User: The target is a putative restriction endonuclease domain-containing protein from Chloroflexota.

Target sequence: MTLEKLIDVETFEQIAAQPENRDRRLELIDGEIVEKAMPTEQHGLYGGNLYVALAAFAHPRKLGRVTIETRYRSPDDPHNALIPDISFSSAKRPLVAQGSVSGFPDLVVEVQSPDDSLKALREKIRYYLKNGTHMGLLILSDKRLIEVYTPRIELILTEKDTLTGGDVLPGFEIPVAAVFADPLADTAE

Starting binder: MSEFEKELEKMLEILAERIEENDDEDEEYEIIYYEDKKGHKRAFLVPDKDLPDDLDEIIKEFEKLIQ

Folding the sequences together gives this model.
């Protein structure tokens, strides 16, 4: 049996740093380079609504950094480097100026786009949880649901519910309806 | 049937689908189903390895996540 050599994170980062790839949303998944699909306007709106709420809570309180489109890797897994849509990392961590961040964020968010495999997104979130992430959120745009993942509990929130930060961001709350809000929906009447 | 009961049935269907999608035989899940003090029926998933003997413990953890 002949096994193909998997791409490791060191090689992947060299490829990703090449000028032709610097603006591409590349991930390394189980040793294979994969490009994330470009987000739609809806993806951007719902992600943006949640980003603003998270940042408005976390940054003035000096709790950590809320970032977007940041690549992370495990120090112990050389074959994965992943990009959550939104990340929160505690204030104890230094700001990284170059390359992927070693160590996954404490909170990750993935927003569904129309052609995404939900199975693949859920596997990605469970991978984060196995590798140091404390909470994962999957924003299901079509169903207007939020799936919440922690190491011990997985649950589903509807627009009648309020999302909390749990132990990761104590005191943080946002109505689920606010994540799916379109501020201009009433102006079309 | 109340609108709350219709939403719970939809959630239970989604949770069951997620259990069926899980191909990892080492990661089995249970659906915890209960009625809270306000009479609302709630459901969530717990991995079998994390299921405590006293369900009140995990229900309290769940309730912290939703309020």
């Amino acid at each position: 049996m002949t096994l193909e050599k998997l791409i490791d994170v060191e090689t992947f980062e060299q490829i990703a740093a090449q000028p032709e790839n610097r603006d591409r949303r590349l991930e390394l998944i189980d040793g294979e380079i994969v490009e994330k699909a470009m987000p739609t306007e809806q993806h951007g709106l719902y992600g943006g609504n949640l980003y603003v709420a998270l940042a408005a809570f976390a940054h003035p309180r000096k709790l950590g950094r809320v970032t977007i489109e940041t690549r992370y890797r495990s120090p112990d897994d050389p074959h994965n480097a992943l990009i959550p849509d939104i990340s929160f990392s505690s204030a104890k961590r230094p700001l990284v100026a170059q390359g992927s961040v070693s160590g996954f964020p404490d909170l990750v968010v993935e927003v569904q786009s129309p052609d995404d495999s939900l199975k693949a997104l859920r596997e990605k979130i469970r991978y984060y949880l196995k590798n140091g992430t404390h909470m994962g959120l999957l924003i299901l745009s079509d169903k207007r649901l939020i799936e919440v993942y922690t190491p011990r509990i997985e649950l589903i929130l509807t627009e009648k519910d309020t999302l909390t930060g749990g132990d990761v961001l104590p005191g943080f709350e946002i109505p689920v309806a606010a994540v799916f809000a379109d501020p201009l929906a009433d102006t079309a009447e | 049937m109340s609108e709350f009961e219709k939403e719970l049935e939809k959630m239970l269907e989604i949770l069951a689908e997620r259990i069926e999608e899980n191909d990892d035989e080492d990661e089995e899940y249970e659906i915890i189903y209960y009625e809270d003090k306000k009479g609302h029926k709630r459901a969530f998933l717990v991995p079998d390895k994390d299921l405590p003997d006293d369900l009140d413990e995990i229900i309290k953890e769940f309730e912290k996540l939703i309020q």

Model: Every structure here is predicted, and every verdict on binding is computed from those structures, not measured.

User: The first candidate is E7K+F44Y+I66R+Q67N. Binder E7, in helix 1, rests against target K160; F44, in strand 2, packs on target I153 and L155; the tail residues I66 and Q67 only graze the target. Is it worse than the starting baseline?

Model: Yes, it is predicted to be far worse, with no reliable pose. E7K could put like charges together, but no edit can be singled out.

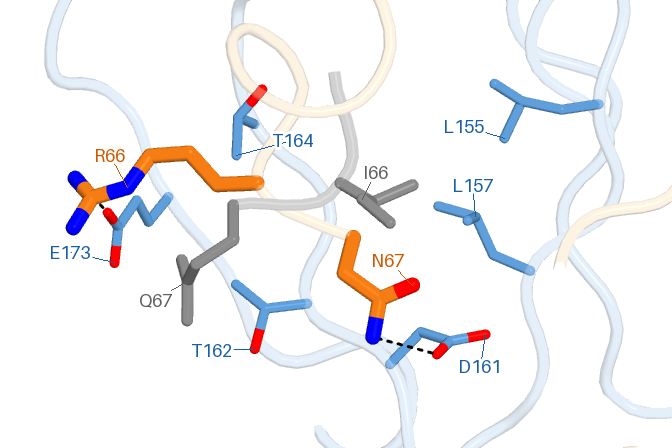
I66R and Q67N near target L155, T162, T164 and E173, with old side chains gray, new ones orange and target residues blue. Dashes in these pictures mark polar contacts in a single prediction; a bond that most other predictions lack is treated as absent in the text.

User: Does D48K+Q67K make the binder less effective? Loop residue D48 has no steady contact, and Q67 brushes target T164 and E173.

Model: No, it is predicted to be more effective and becomes the baseline. K67 forms a salt bridge with E173 and a backbone hydrogen bond with target T162, while K48 stays unengaged. The new charge pair probably anchors the tail, though neither edit is tried alone.

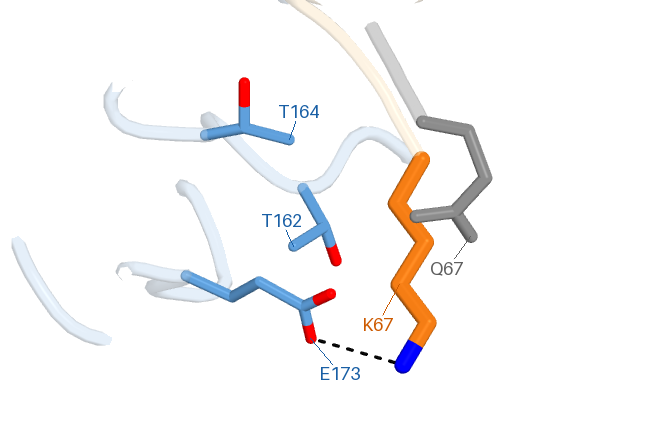
Q67K with target T162, T164 and E173.

User: How does F44N+V46Y stack up? Both lie in strand 2, F44 against target I153 and L155, V46 skimming R152 and I153.

Model: It falls behind in the predictions. N44 hydrogen-bonds to the target's I156 backbone and Y46 to R152, but binder I58 and L65 lose some packing. Polar bonds may be poor compensation for disturbing a hydrophobic cluster.

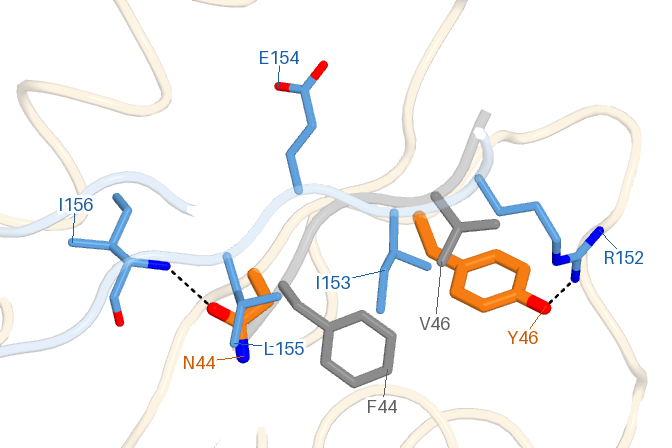
F44N and V46Y beside target R152 through I156.

User: Is E21W+V46E worse than the baseline? E21, in helix 1, forms a salt bridge with target R122; V46 lies lightly against the target.

Model: Yes, far worse in the model, which finds no convincing placement. Tryptophan cannot keep that salt bridge, though the new charge at 46 could also matter.

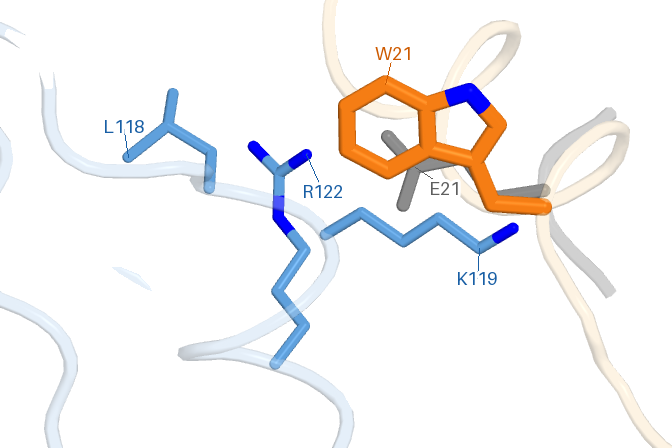
E21W near target L118, K119 and R122.

User: Does E21W+Y29K+L45H+I66L weaken binding? E21 pairs with target R122. Y29, in strand 1, hydrogen-bonds to target E154, L45 pairs backbones with that same residue, and I66 is peripheral.

Model: Yes, predicted binding is much weaker, again without a trustworthy pose. The recurrence casts suspicion on E21W without isolating it.

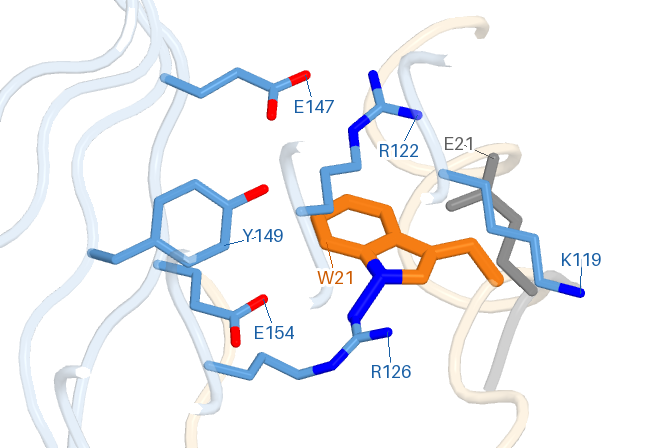
E21W with target K119, R122, R126, E147, Y149 and E154.

User: How does R18F compare? R18, in helix 1, bonds to target Y149 and E154 and sits near the positive R122 and R126.

Model: It comes out ahead in the predictions and is carried forward. F18 packs against target R122, E147, Y149 and I156, while binder N22 gains a hydrogen bond to R126 and E17 a salt bridge to K143. A neutral ring likely relieves charge repulsion and fills this patch, outweighing the lost polar bonds.

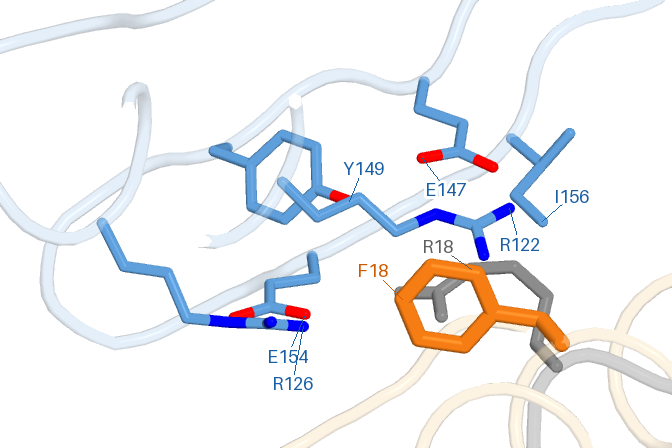
R18F among target R122, R126, E147, Y149 and I156, with the previous binder overlaid on the new pose.

User: Is L15F+E21D worse? In helix 1, L15 packs on target I156, and E21 now bridges both R122 and K143.

Model: Yes, it is computed to be far worse. F15 still meets I156, but D21 keeps only R122. Aspartate may be too short to span both partners, or the ring too bulky.

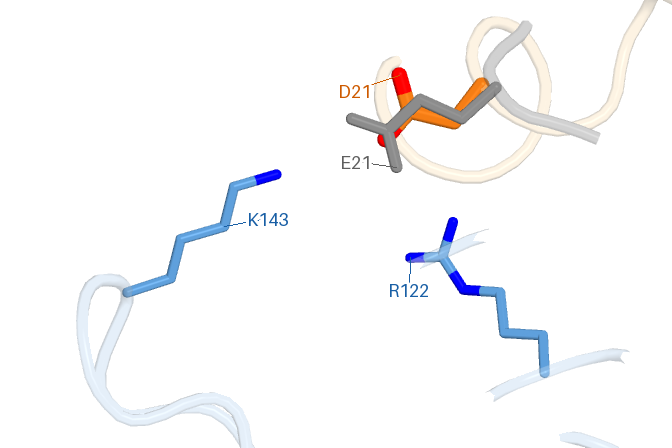
E21D with target R122 and K143.

User: Does E7N+M11E+V46A+I58L reduce effectiveness? E7 now has a salt bridge to target K160, and M11, also in helix 1, grazes I156 and T158. V46 skims R152 and I153, where I58 of helix 2 packs.

Model: No, the prediction improves, making this the baseline. N7 hydrogen-bonds to K160, L58 keeps the same partners, and E11 and A46 make only faint contact. Binder R42 also gains a salt bridge to target D161. The edits may settle the fit collectively; none earns individual credit.

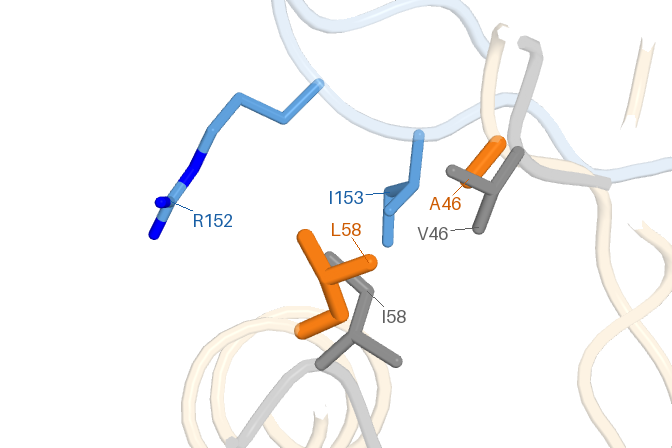
I58L and V46A beside target R152 and I153.

User: Where does F44I+A46R+P47R+F62N stand? F44 packs on target I153, A46 and P47 brush R152, and F62, in helix 2, covers I153 and L155.

Model: Far behind, by prediction. R47 forms a salt bridge with target E154 and R46 hardly engages, while I44 and N62 both lose I153. Removing the rings probably hollows out the hydrophobic contact.

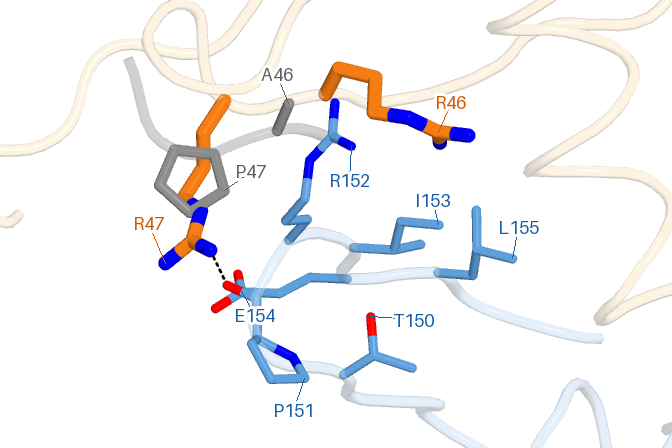
P47R and A46R along target T150 through L155.

User: Is N22L worse than the baseline? N22, in helix 1, hydrogen-bonds to target R126.

Model: Yes, modelled binding drops sharply. L22 only grazes R126. Leucine's side chain cannot accept a hydrogen bond, which suggests this arginine needs a polar partner.

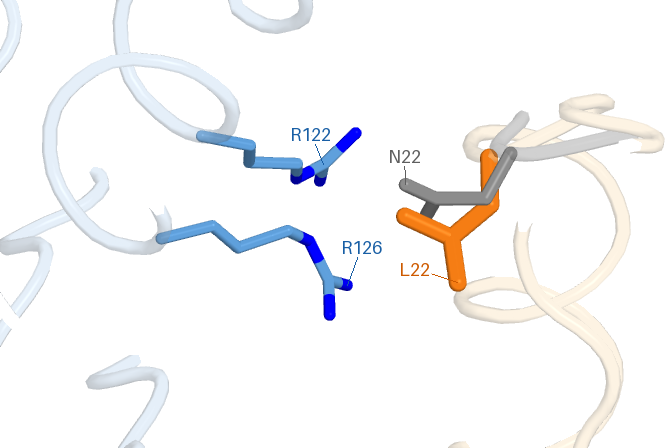
N22L near target R122 and R126.

User: Does N7E+A46V+L58I+I66A make it less effective? N7 bonds to target K160, A46 brushes R152, L58 packs on R152 and I153, and I66 skims L155, T162 and T164.

Model: Yes, far less in the predictions. E7 has no steady partner, V46 and I58 change little, and A66 meets target L157. Binder F62 loses I153. These reversions undo most of the last gain's edits, but I66A confounds the comparison.

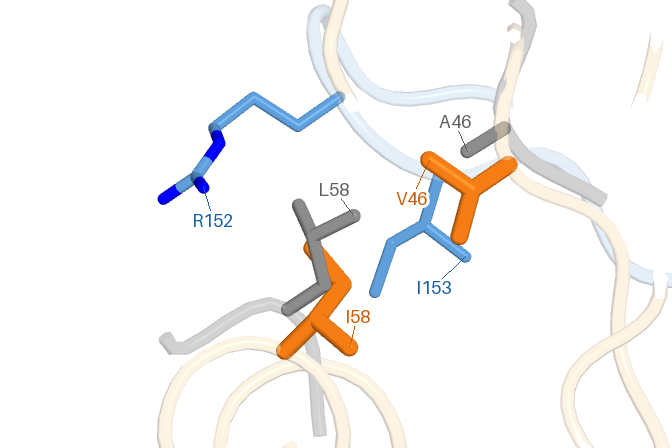
L58I and A46V with target R152 and I153.

User: How does D24Q+R42M+K64H+K67N fare? Loop residue D24 has no steady contact. R42 in strand 2, K64 in helix 2 and K67 form salt bridges with target D161, D167 and E173, respectively.

Model: It is predicted to trail the baseline. Those bridges disappear, although H64 hydrogen-bonds to D167 and Q24 brushes target K119. This acidic region seems to prefer positive partners.

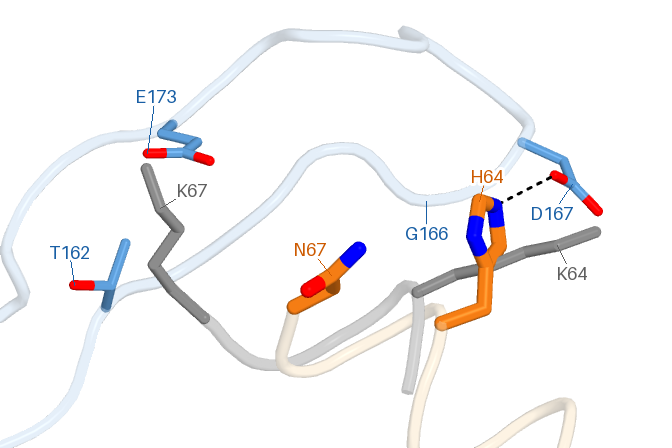
K64H and K67N near target T162, G166, D167 and E173.

User: Is L15E worse? L15 lies against target I156.

Model: Yes, far worse as modelled. E15 scarcely reaches I156, and binder F18 shifts away from target R122. A charged group probably suits this hydrophobic spot poorly.

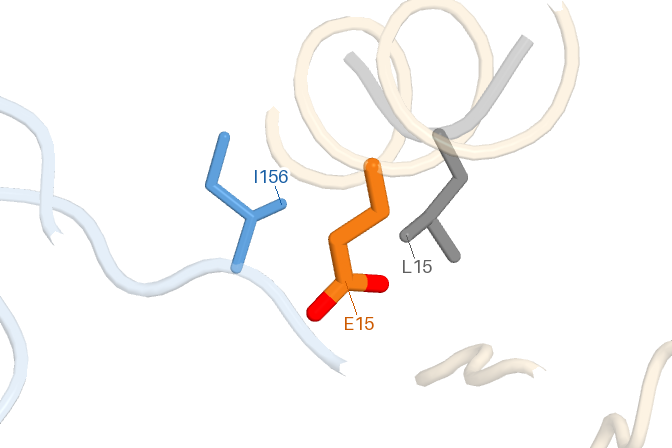
L15E beside target I156.

User: Does N22L+I66A weaken binding? N22 bonds to target R126, while I66 lightly touches L155, T162 and T164.

Model: Yes, the predicted loss is large. L22 again gives up the hydrogen bond, and A66 packs on target L157. N22L is costly alone, so this says little about I66A except that it offers no rescue.

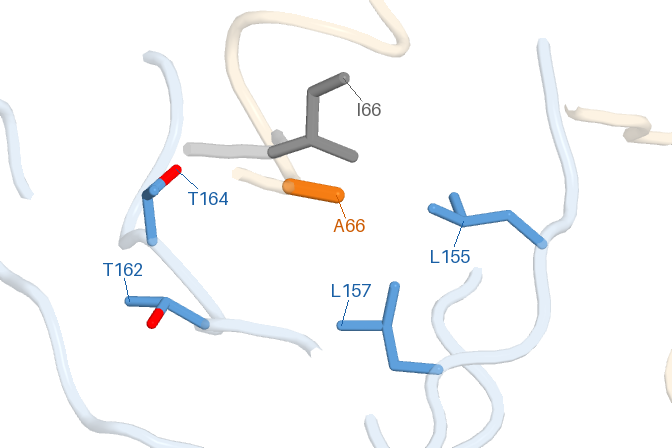
I66A with target L155, L157, T162 and T164.

User: How does E28P stack up? E28 sits in a loop with no steady target contact.

Model: Far behind in the predictions. P28 has no steady contact either, so contacts don't explain it. Proline may distort the backbone just before binder Y29.

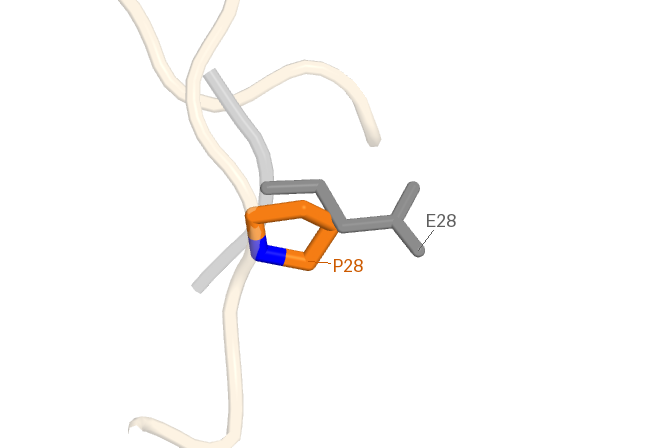
E28P, with no target residue close enough to draw.

User: Is D24G worse? D24 is also a loop residue without a steady partner.

Model: No, it is predicted to be about equivalent, and the baseline stays. G24 is likewise unengaged, so this side chain appears dispensable.

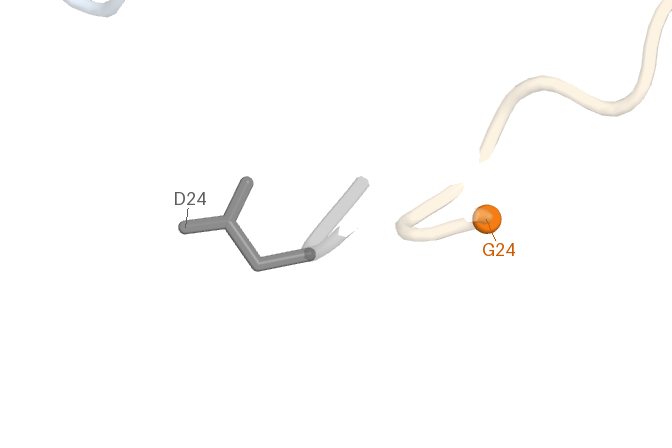
D24G with the previous binder overlaid on the new pose and no target residue close enough to draw.

User: Does I14L+E27K+L45I+P47F reduce effectiveness? I14, in helix 1, packs on target L145 and I156. Loop residue E27 has no steady contact, L45 pairs backbones with E154, and P47 brushes R152.

Model: Yes, greatly, according to the model. I45 keeps the pairing and F47 packs on E154, but L14 loses I156 and K27 lands beside the positive target R126. Lost packing and repulsion could both contribute.

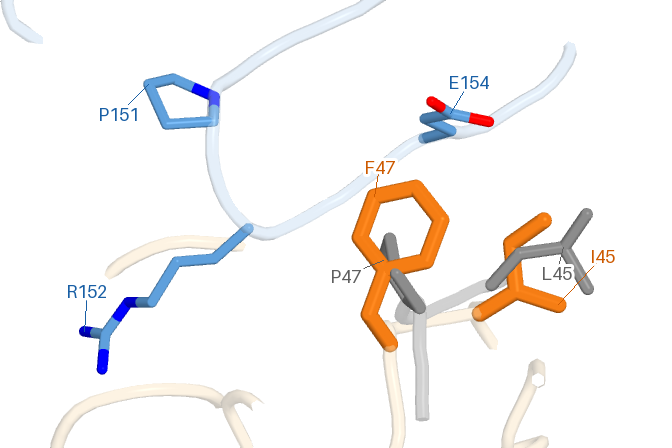
L45I and P47F near target P151, R152 and E154.

User: How does E61D+L65Q compare? In helix 2, E61 forms a salt bridge with target R152, and L65 nestles among M135, T150, I153 and L155.

Model: It is predicted to fall behind. D61 keeps the bridge, but of those packing partners Q65 retains only L155. A polar side chain in this largely hydrophobic pocket is the likelier cause.

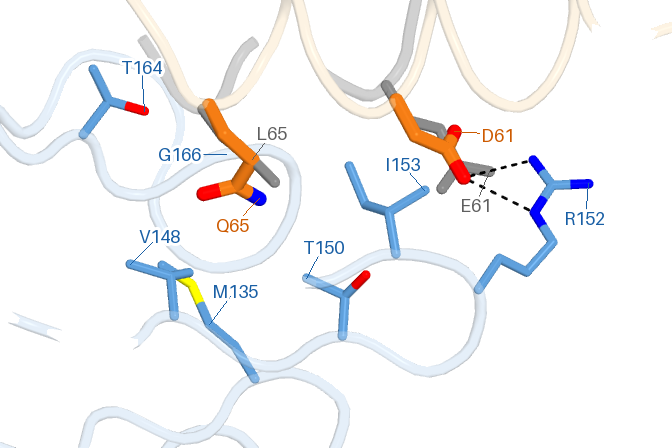
L65Q and E61D with target M135, T150, R152, I153 and T164.

User: Which design is best overall?

Model: The one carrying E7N+M11E+R18F+V46A+D48K+I58L+Q67K, which has a confidently modelled interface and is predicted to bind far better than the start.

Final binder: MSEFEKNLEKELEILAEFIEENDDEDEEYEIIYYEDKKGHKRAFLAPKKDLPDDLDELIKEFEKLIK

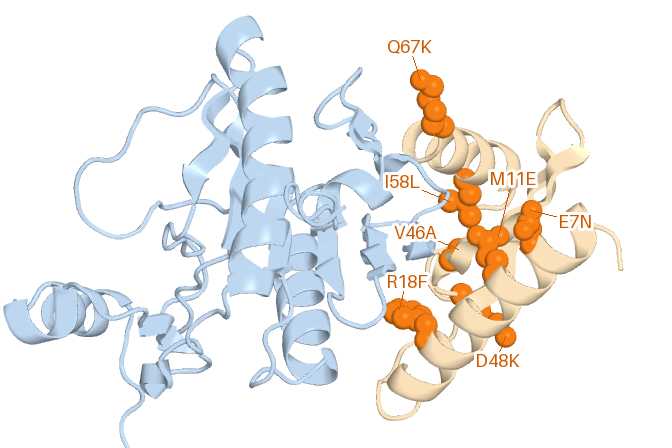
The final complex, with the target pale blue, the binder pale orange and side chains that differ from the start as orange spheres.

User: What does this target want from a binder?

Model: The predictions favor hydrophobic cover on both sides of the backbone pairing between binder L45 and target E154. Binder I14, L15 and F18 gather around target I156, while F44, L58, F62 and L65 cover I153 and its neighbors.

Around that core, they favor complementary polar groups: binder N22 for target R126, the long acidic E21 for R122 and K143, and positive residues at 42, 64 and 67 for D161, D167 and E173.

The clearest things to avoid, each shown by a single edit, are arginine in place of the ring at 18, glutamate at 15, leucine at 22 and proline at 28. Combined edits also argue, less firmly, against losing the rings at 44 and 62, making 65 polar, or placing another positive charge beside target R126.